Interviewer: The target is Protein yippee-like 3: MVKLTKAKTFQAYLDSCHRRYSCVHCRAHLANHDDLISKSFQGSQGRAYLFNSVVNVGCGPAEERLLLTGLHAVADIYCENCHTTLGWKYEQAFELSQKYKEGKYIIELSHMIKDNGWD

The starting binder is a nanobody, numbered sequentially rather than by an antibody scheme: DVQLVESGGGLVQPGGSLRLSCAASGFTISTYDMGWFRQAPGKEREFIGSISGINGSTFYAVSEKGRFTISRDNSKNTLYLQMNSLRPEDTAVYYCAAALEGGRADEPQYWGQGTLVTVSS

The predicted pose of the binder on its target:
Amino acid sequence: MVKLTKAKTFQAYLDSCHRRYSCVHCRAHLANHDDLISKSFQGSQGRAYLFNSVVNVGCGPAEERLLLTGLHAVADIYCENCHTTLGWKYEQAFELSQKYKEGKYIIELSHMIKDNGWD
Amino acid sequence: DVQLVESGGGLVQPGGSLRLSCAASGFTISTYDMGWFRQAPGKEREFIGSISGINGSTFYAVSEKGRFTISRDNSKNTLYLQMNSLRPEDTAVYYCAAALEGGRADEPQYWGQGTLVTVSS
Repeated sequence: MVKLTKAKTFQAYLDSCHRRYSCVHCRAHLANHDDLISKSFQGSQGRAYLFNSVVNVGCGPAEERLLLTGLHAVADIYCENCHTTLGWKYEQAFELSQKYKEGKYIIELSHMIKDNGWD
Repeated sequence: DVQLVESGGGLVQPGGSLRLSCAASGFTISTYDMGWFRQAPGKEREFIGSISGINGSTFYAVSEKGRFTISRDNSKNTLYLQMNSLRPEDTAVYYCAAALEGGRADEPQYWGQGTLVTVSS
């Protein structure tokens, strides 16, 4: 007999991921370690990771921000399950050399926990 | 111990050229976005330009395009600013700075002490 009525606690699950990151507050899955692009970013609360894609994450309105590498449009991001702030998404980079960031997500380390497969 | 030390400042005639150096210690410059700033007497600090840590691409403030060139030598852990066609209004203290990739332009993590450039006949 297969159990068919289990309710989800959040919208998307990364159950097939060997190593994943989850929201520190509510444990909703956020990102696959295989989507990690860089560990060398800085957010308002310290170090942050750049991900190619994320799940269970909502975006606020985009705002322009001058970074050391030029003007970007960024949107704050939050956990869709518990609404805690996570970091930002790069919506647009106005310098051609920086367009590799477009569509990518920054999550601050203080908002993540490693769970599953982290031996 | 993290340190940025600028050098190469001095007195130069209008129309001249000058190359500034920023020697870094305590970290590897290719892991940071690096930038040059300047501050003229009585004015706020002004961004000149930057070089990206990851891909080495440069970005310049609109007012400085064409006269200034930022480069780095990773083997010497040193950032450079080549300034050409200097004018008296380029007189300022020049600072190098380092930020993690993605850091705000007004919030670099490390600053140098500055080097004075005076452009005068």

Where do they meet?

Designer: Every structure and binding effect here is computed, not measured. The binder's CDR3 makes backbone hydrogen bonds to target Leu66, in a strand, and to Leu68 and Ser40, in loops. Binder Asp33, Phe37, Phe47 and Ser50 gather around target Leu68, while CDR2 reaches target Ser97 in a helix.

Interviewer: My budget covers only improvements in binding. Does Glu101 to Tyr with Arg104 to Ile qualify?

Designer: It doesn't; predicted binding falls sharply. In CDR3, Glu101 hydrogen-bonds to target Ser40 and Tyr100 and rests on Phe41, while binder Arg104 lies against target Arg65. The variant has no reliable pose, and neither substitution can be blamed alone.

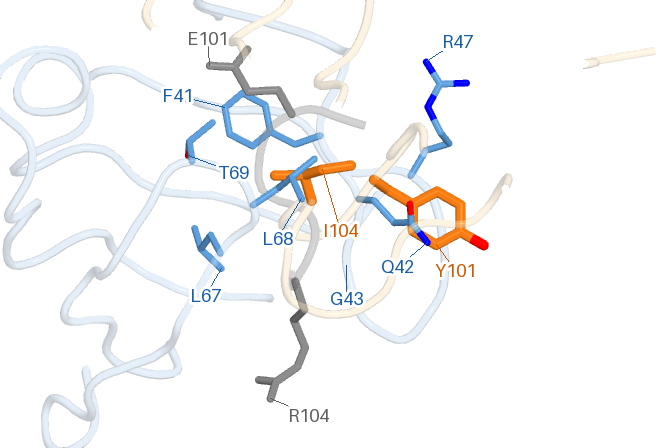
Glu101 to Tyr and Arg104 to Ile are overlaid on the earlier pose, with old side chains gray, new ones orange, and target residues including Phe41, Gln42 and Leu67 blue. In every panel, a dashed line is a polar contact in that particular model; the text goes by what most predictions agree on, which may be fewer bonds.

Interviewer: Does Ser50 to Gln undermine what the parent sequence does well?

Designer: Yes, severely, in the prediction. This CDR2 serine touches target Leu68 and hydrogen-bonds to its backbone. With glutamine the placement becomes uncertain, perhaps because the longer side chain cannot fit there.

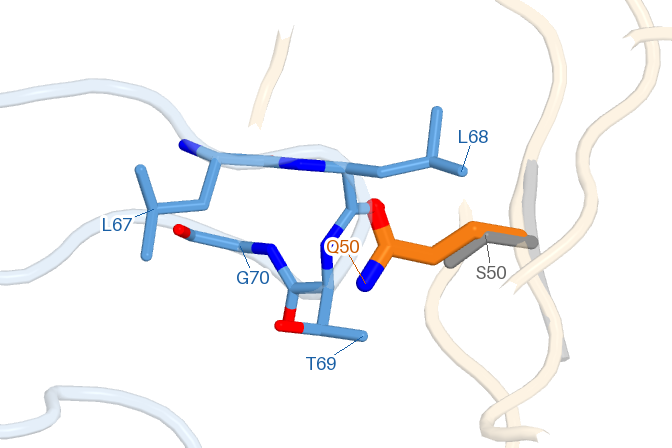
Ser50 to Gln is overlaid on the earlier pose beside target Leu67 through Gly70.

Interviewer: Give a verdict on Ser52 to Leu: tighter, looser or the same?

Designer: Looser, as modelled. Ser52 in CDR2 only grazes target Thr69 and Gln98, and the variant finds no dependable pose. A bulky hydrophobic group may suit those polar neighbours poorly.

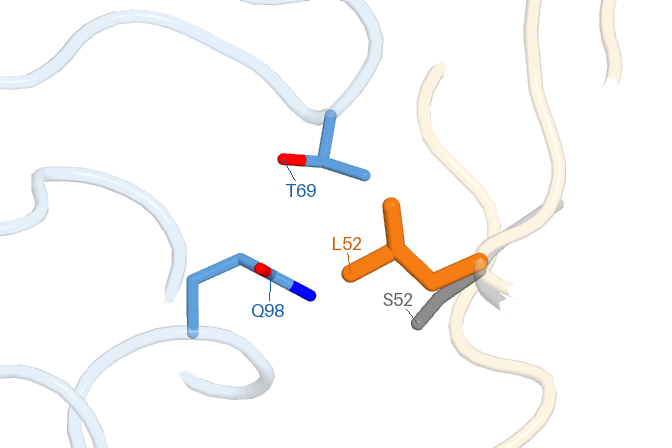
Ser52 to Leu is overlaid on the earlier pose near target Thr69 and Gln98.

Interviewer: Would you expect Gly102 to Asp to loosen the hold?

Designer: Yes, I'd expect it to loosen greatly. This CDR3 glycine brushes target Phe41, Gln42, Leu67, Trp88 and Tyr90. No clear binding mode emerges with aspartate, which may force a charge into largely hydrophobic surroundings.

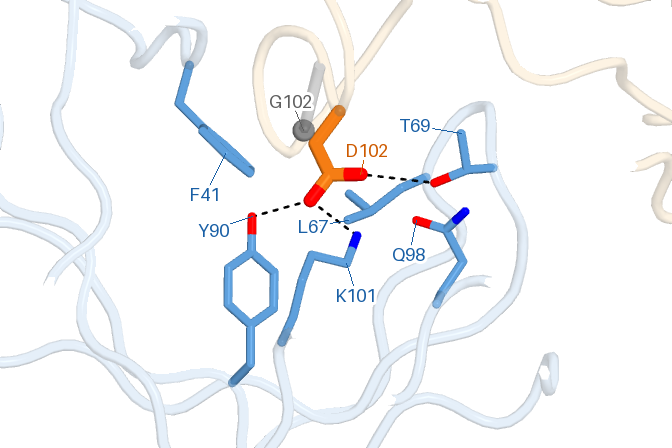
Gly102 to Asp appears with target residues including Phe41, Leu67 and Tyr90.

Interviewer: Does Leu100 to Gly earn a place in my budget?

Designer: It doesn't; predicted binding is flat. Leu100 in CDR3 leans on target Phe41 and Gln42, whereas glycine scarcely reaches Gln42. New contacts may compensate: binder Tyr32 meets target Gln42, binder Ile54 meets target Tyr100, and binder Glu101 hydrogen-bonds to target Tyr90. Leucine stays.

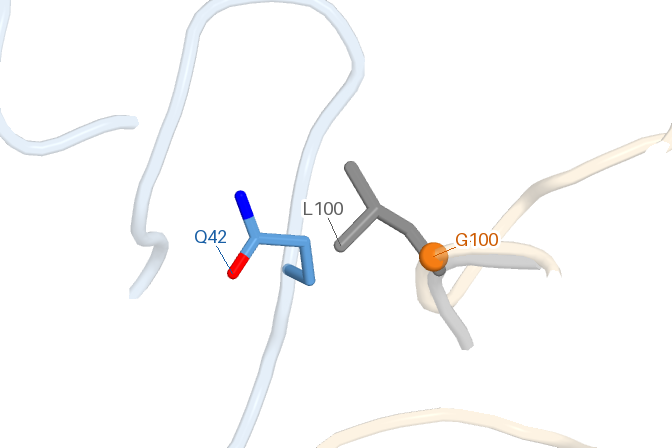
Leu100 to Gly appears beside target Gln42, with the old binder overlaid on the new pose.

Interviewer: Does Ile54 to Val undermine the parent sequence?

Designer: No, it is predicted to keep pace. This CDR2 isoleucine skims target Ser38 and Tyr100, and valine skims Phe41 and Tyr100. Such light contact probably makes one carbon dispensable. The parent sequence remains the starting one.

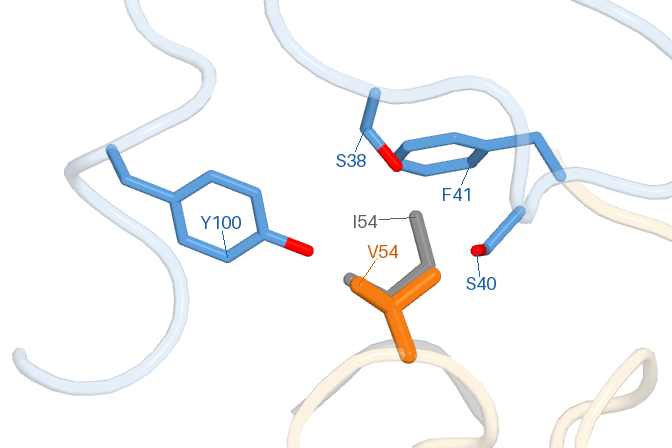
Ile54 to Val appears with target Ser38, Ser40, Phe41 and Tyr100, with the old binder overlaid on the new pose.

Interviewer: Asp33 to Leu with Glu101 to Ile: tighter, looser or the same?

Designer: Looser, by prediction. Asp33 in CDR1 sits against target Leu68 and Thr69, and binder Glu101 bonds to target Ser40 and Tyr100. Swapping both acids for hydrocarbons removes their side chains' ability to hydrogen-bond, but without a trustworthy pose I can't say which matters.

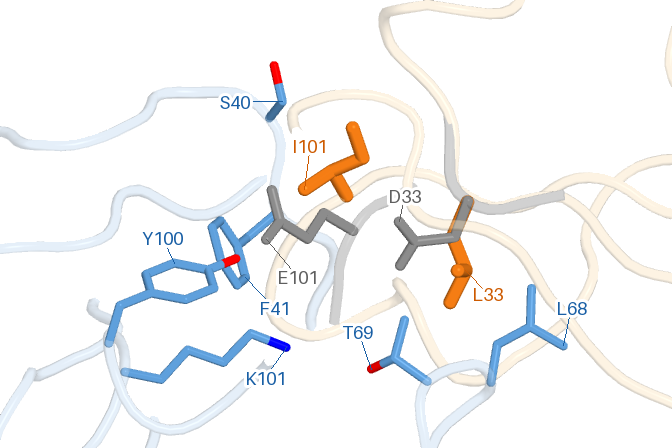
Asp33 to Leu and Glu101 to Ile are overlaid on the earlier pose near target residues including Phe41, Leu68 and Tyr100.

Interviewer: Would you expect Arg104 to Asp to weaken the grip?

Designer: Yes, the computed grip is far weaker. Binder Arg104 lies against target Arg65, positive beside positive, so an acid looks attractive. Yet the variant cannot be placed reliably, and charge doesn't explain that. Arginine's long, flat-ended side chain may supply packing that aspartate cannot.

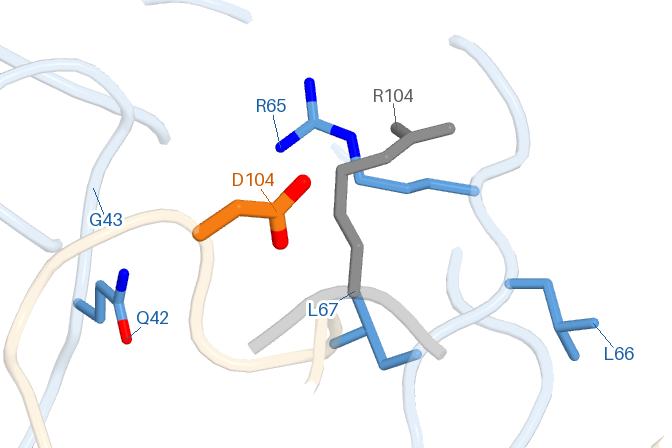
Arg104 to Asp is overlaid on the earlier pose near target residues including Arg65, Leu66 and Leu67.

Interviewer: Does Ala105 to Leu qualify for the budget?

Designer: It qualifies; predicted binding goes up. Like alanine, leucine at this CDR3 position bonds backbone to backbone with target Leu66 and touches Leu66, Leu67 and Leu68. It plausibly covers that hydrophobic stretch more fully. Binder Ile54 also settles against target Tyr100. Leu105 joins the parent sequence.

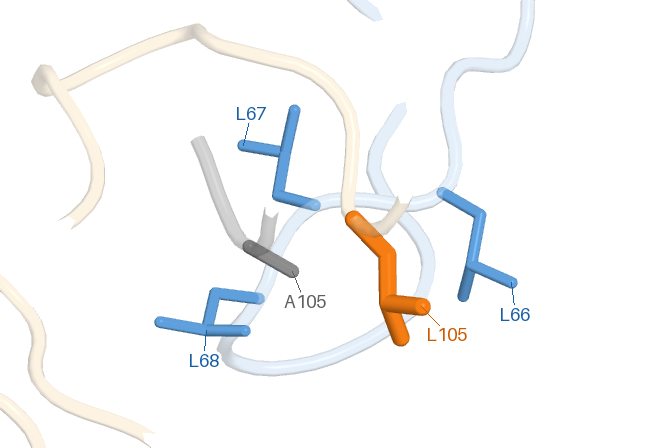
Ala105 to Leu appears with target Leu66, Leu67 and Leu68.

Interviewer: Does Gly102 to Tyr undermine that new parent sequence?

Designer: Yes, the predicted loss is large. The glycine's backbone now hydrogen-bonds to target Arg65, while tyrosine leaves the pose unresolved. Since aspartate also fares badly, I infer that this position needs glycine's small size or backbone freedom.

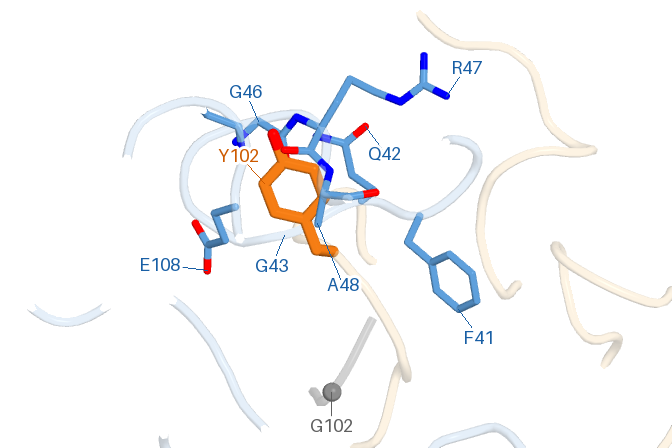
Gly102 to Tyr is overlaid on the earlier pose near target residues including Phe41, Gln42 and Arg47.

Interviewer: What's your verdict on Gly103 to Ala?

Designer: Tighter, as computed. In the parent sequence, this CDR3 glycine only brushes target Leu66 through Leu68. Alanine restores the starting design's backbone bond to Leu68, possibly by steadying the loop. Binder Gln109 gains a hydrogen bond to target Gln42, although binder Ser57 loses one to target Gln98 and binder Leu105 slips off target Leu68. Ala103 carries forward.

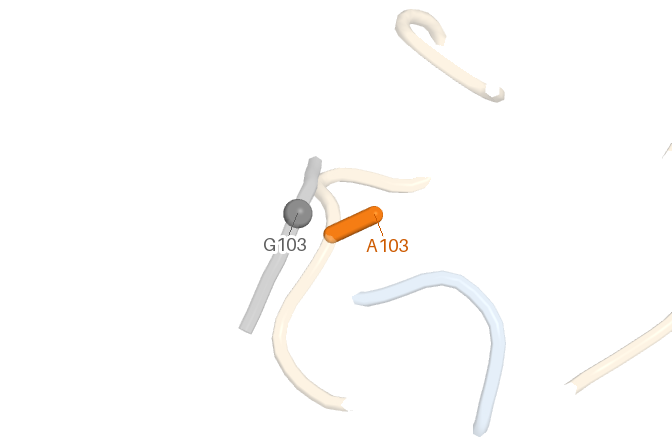
Gly103 to Ala appears with the old binder overlaid on the new pose and no target residue near enough to draw.

Interviewer: Would Asp33 to Thr with Ala99 to Ser loosen the hold?

Designer: No, the modelled hold tightens. Asp33 touches target Thr69, whereas threonine meets Leu68, which its methyl group may suit. Binder position 99, in CDR3, only grazes target Leu68 either way. Binder Ser57 regains its bond to target Gln98, and binder Glu101 trades its bond to target Tyr100 for bonding and packing with Thr69. Both substitutions carry forward, and this step can't divide the credit.

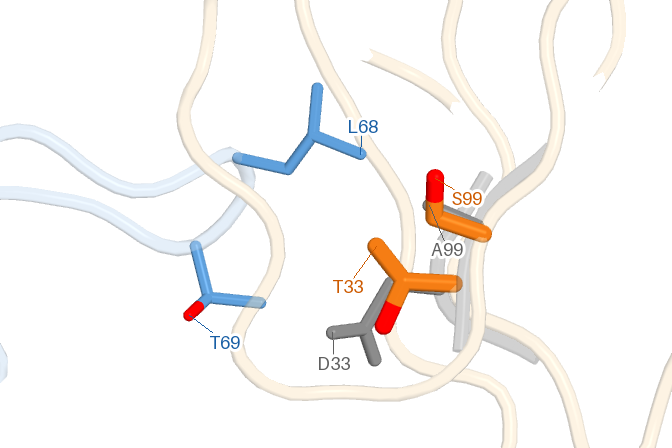
Asp33 to Thr and Ala99 to Ser appear with target Leu68 and Thr69.

Interviewer: Is Leu105 to Tyr worth my budget?

Designer: It isn't; predicted binding is about level. Tyrosine keeps leucine's backbone bond and packing with target Leu66, which binder Phe59 now touches too. The ring seems to add little over leucine, so Leu105 stays.

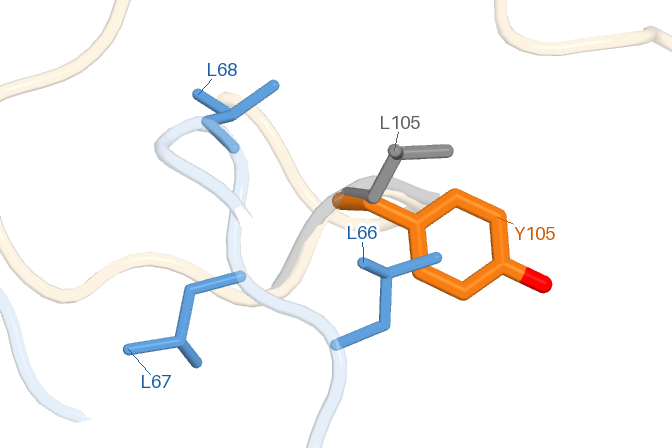
Leu105 to Tyr appears beside target Leu66, Leu67 and Leu68.

Interviewer: Does Ser50 to Gln with Glu101 to Trp undermine the parent sequence?

Designer: Yes, predicted binding suffers greatly. Binder Ser50 bonds to target Leu68's backbone. Binder Glu101 now hydrogen-bonds to target Ser40, Gln42 and Thr69, rests on Phe41 and forms a salt bridge with Lys101, which tryptophan cannot do. No convincing pose remains, but Ser50 to Gln is already damaging alone, so tryptophan's share is unknown.

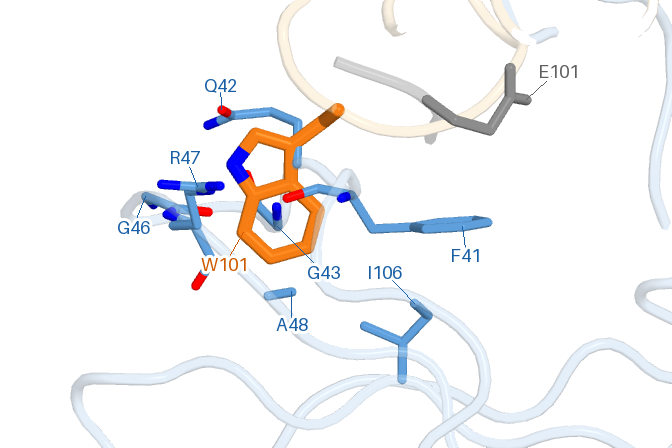
Glu101 to Trp is overlaid on the earlier pose near target residues including Phe41, Gln42 and Arg47.

Interviewer: Ala103 to Lys with Gln109 to Asn: tighter, looser or the same?

Designer: Looser, in the prediction. Lysine keeps the backbone bond to target Leu68 and adds contact with Gln42. The shorter asparagine, also in CDR3, keeps glutamine's hydrogen bond to target Gln42 but loses its packing. Binder Leu105 even gains contact with target Leu67 and Leu68, so the contacts don't readily explain this step.

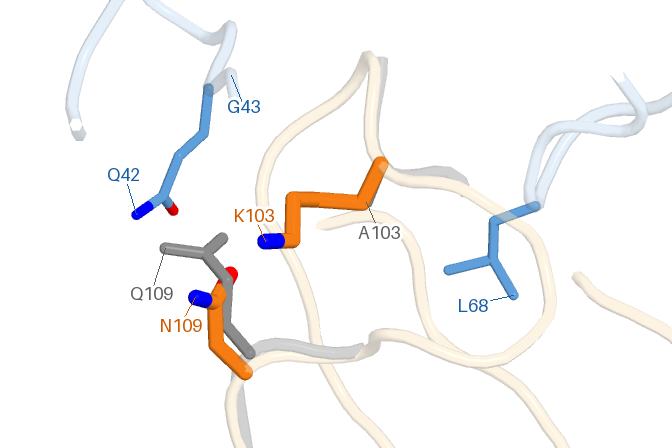
Ala103 to Lys and Gln109 to Asn appear with target Gln42, Gly43 and Leu68.

Interviewer: Would you expect Ser50 to Gly with Ser57 to Gly to loosen the hold?

Designer: Yes, it is predicted to loosen. These CDR2 serines hydrogen-bond to the target, Ser50 to Leu68's backbone and Ser57 to Ser97 and Gln98. The glycines, lacking hydroxyls, keep only faint contact. Binder Ala103 also loses its bond to target Leu68, and binder Glu101 its packing on target Thr69. Extra packing by binder Phe59 and Leu105 on the target's leucines apparently doesn't compensate.

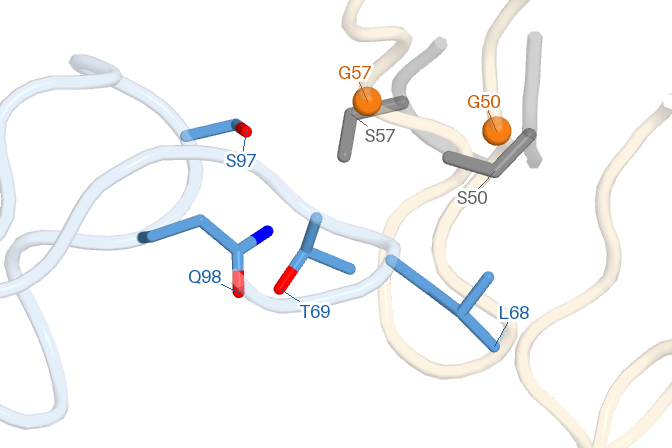
Ser50 to Gly and Ser57 to Gly appear with target Leu68, Thr69, Ser97 and Gln98.

Interviewer: Which design comes out best?

Designer: The one carrying Asp33 to Thr, Ala99 to Ser, Gly103 to Ala and Ala105 to Leu. It has a confidently modelled interface and is predicted to bind far better than the start: DVQLVESGGGLVQPGGSLRLSCAASGFTISTYTMGWFRQAPGKEREFIGSISGINGSTFYAVSEKGRFTISRDNSKNTLYLQMNSLRPEDTAVYYCAASLEGARLDEPQYWGQGTLVTVSS

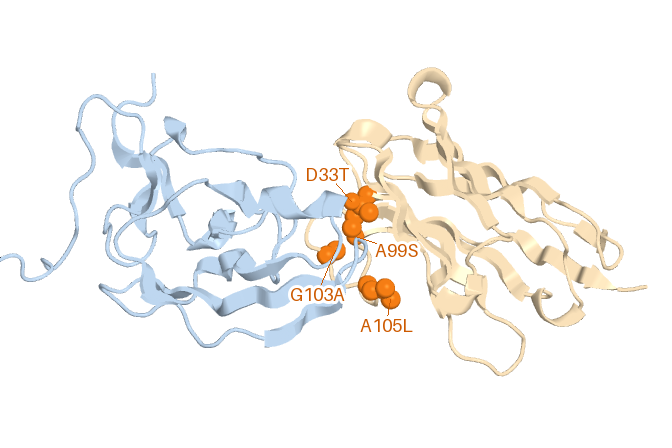
The whole final complex shows the target in pale blue and the binder in pale orange, with side chains changed from the start as orange spheres.

Interviewer: What does this target want from a binder?

Designer: The predictions favor a CDR3 that pairs its backbone with target Ser40, Gln42, Leu66 and Leu68. On the binder, that goes with glycine at 102, alanine at 103 and a sizeable hydrophobic residue at 105, where leucine and tyrosine do about equally well. They favor keeping Arg104 despite its positive neighbour. Binder Glu101 looks central, with its salt bridge to target Lys101, though it is never changed alone.

Around target Leu68, they favor binder Thr33 together with Ser99, alongside the untested Phe37 and a small hydrogen-bonding serine at 50. Binder Asn55 and Ser57 supply polar contacts to the target's helix, and binder Gln109 holds target Gln42. Binder positions 54 and 100 tolerate smaller residues.

The predictions argue against aspartate or tyrosine at binder position 102, aspartate at 104, glutamine at 50, leucine at 52, lysine at 103 paired with asparagine at 109, and removing the hydroxyls at 50 and 57 together.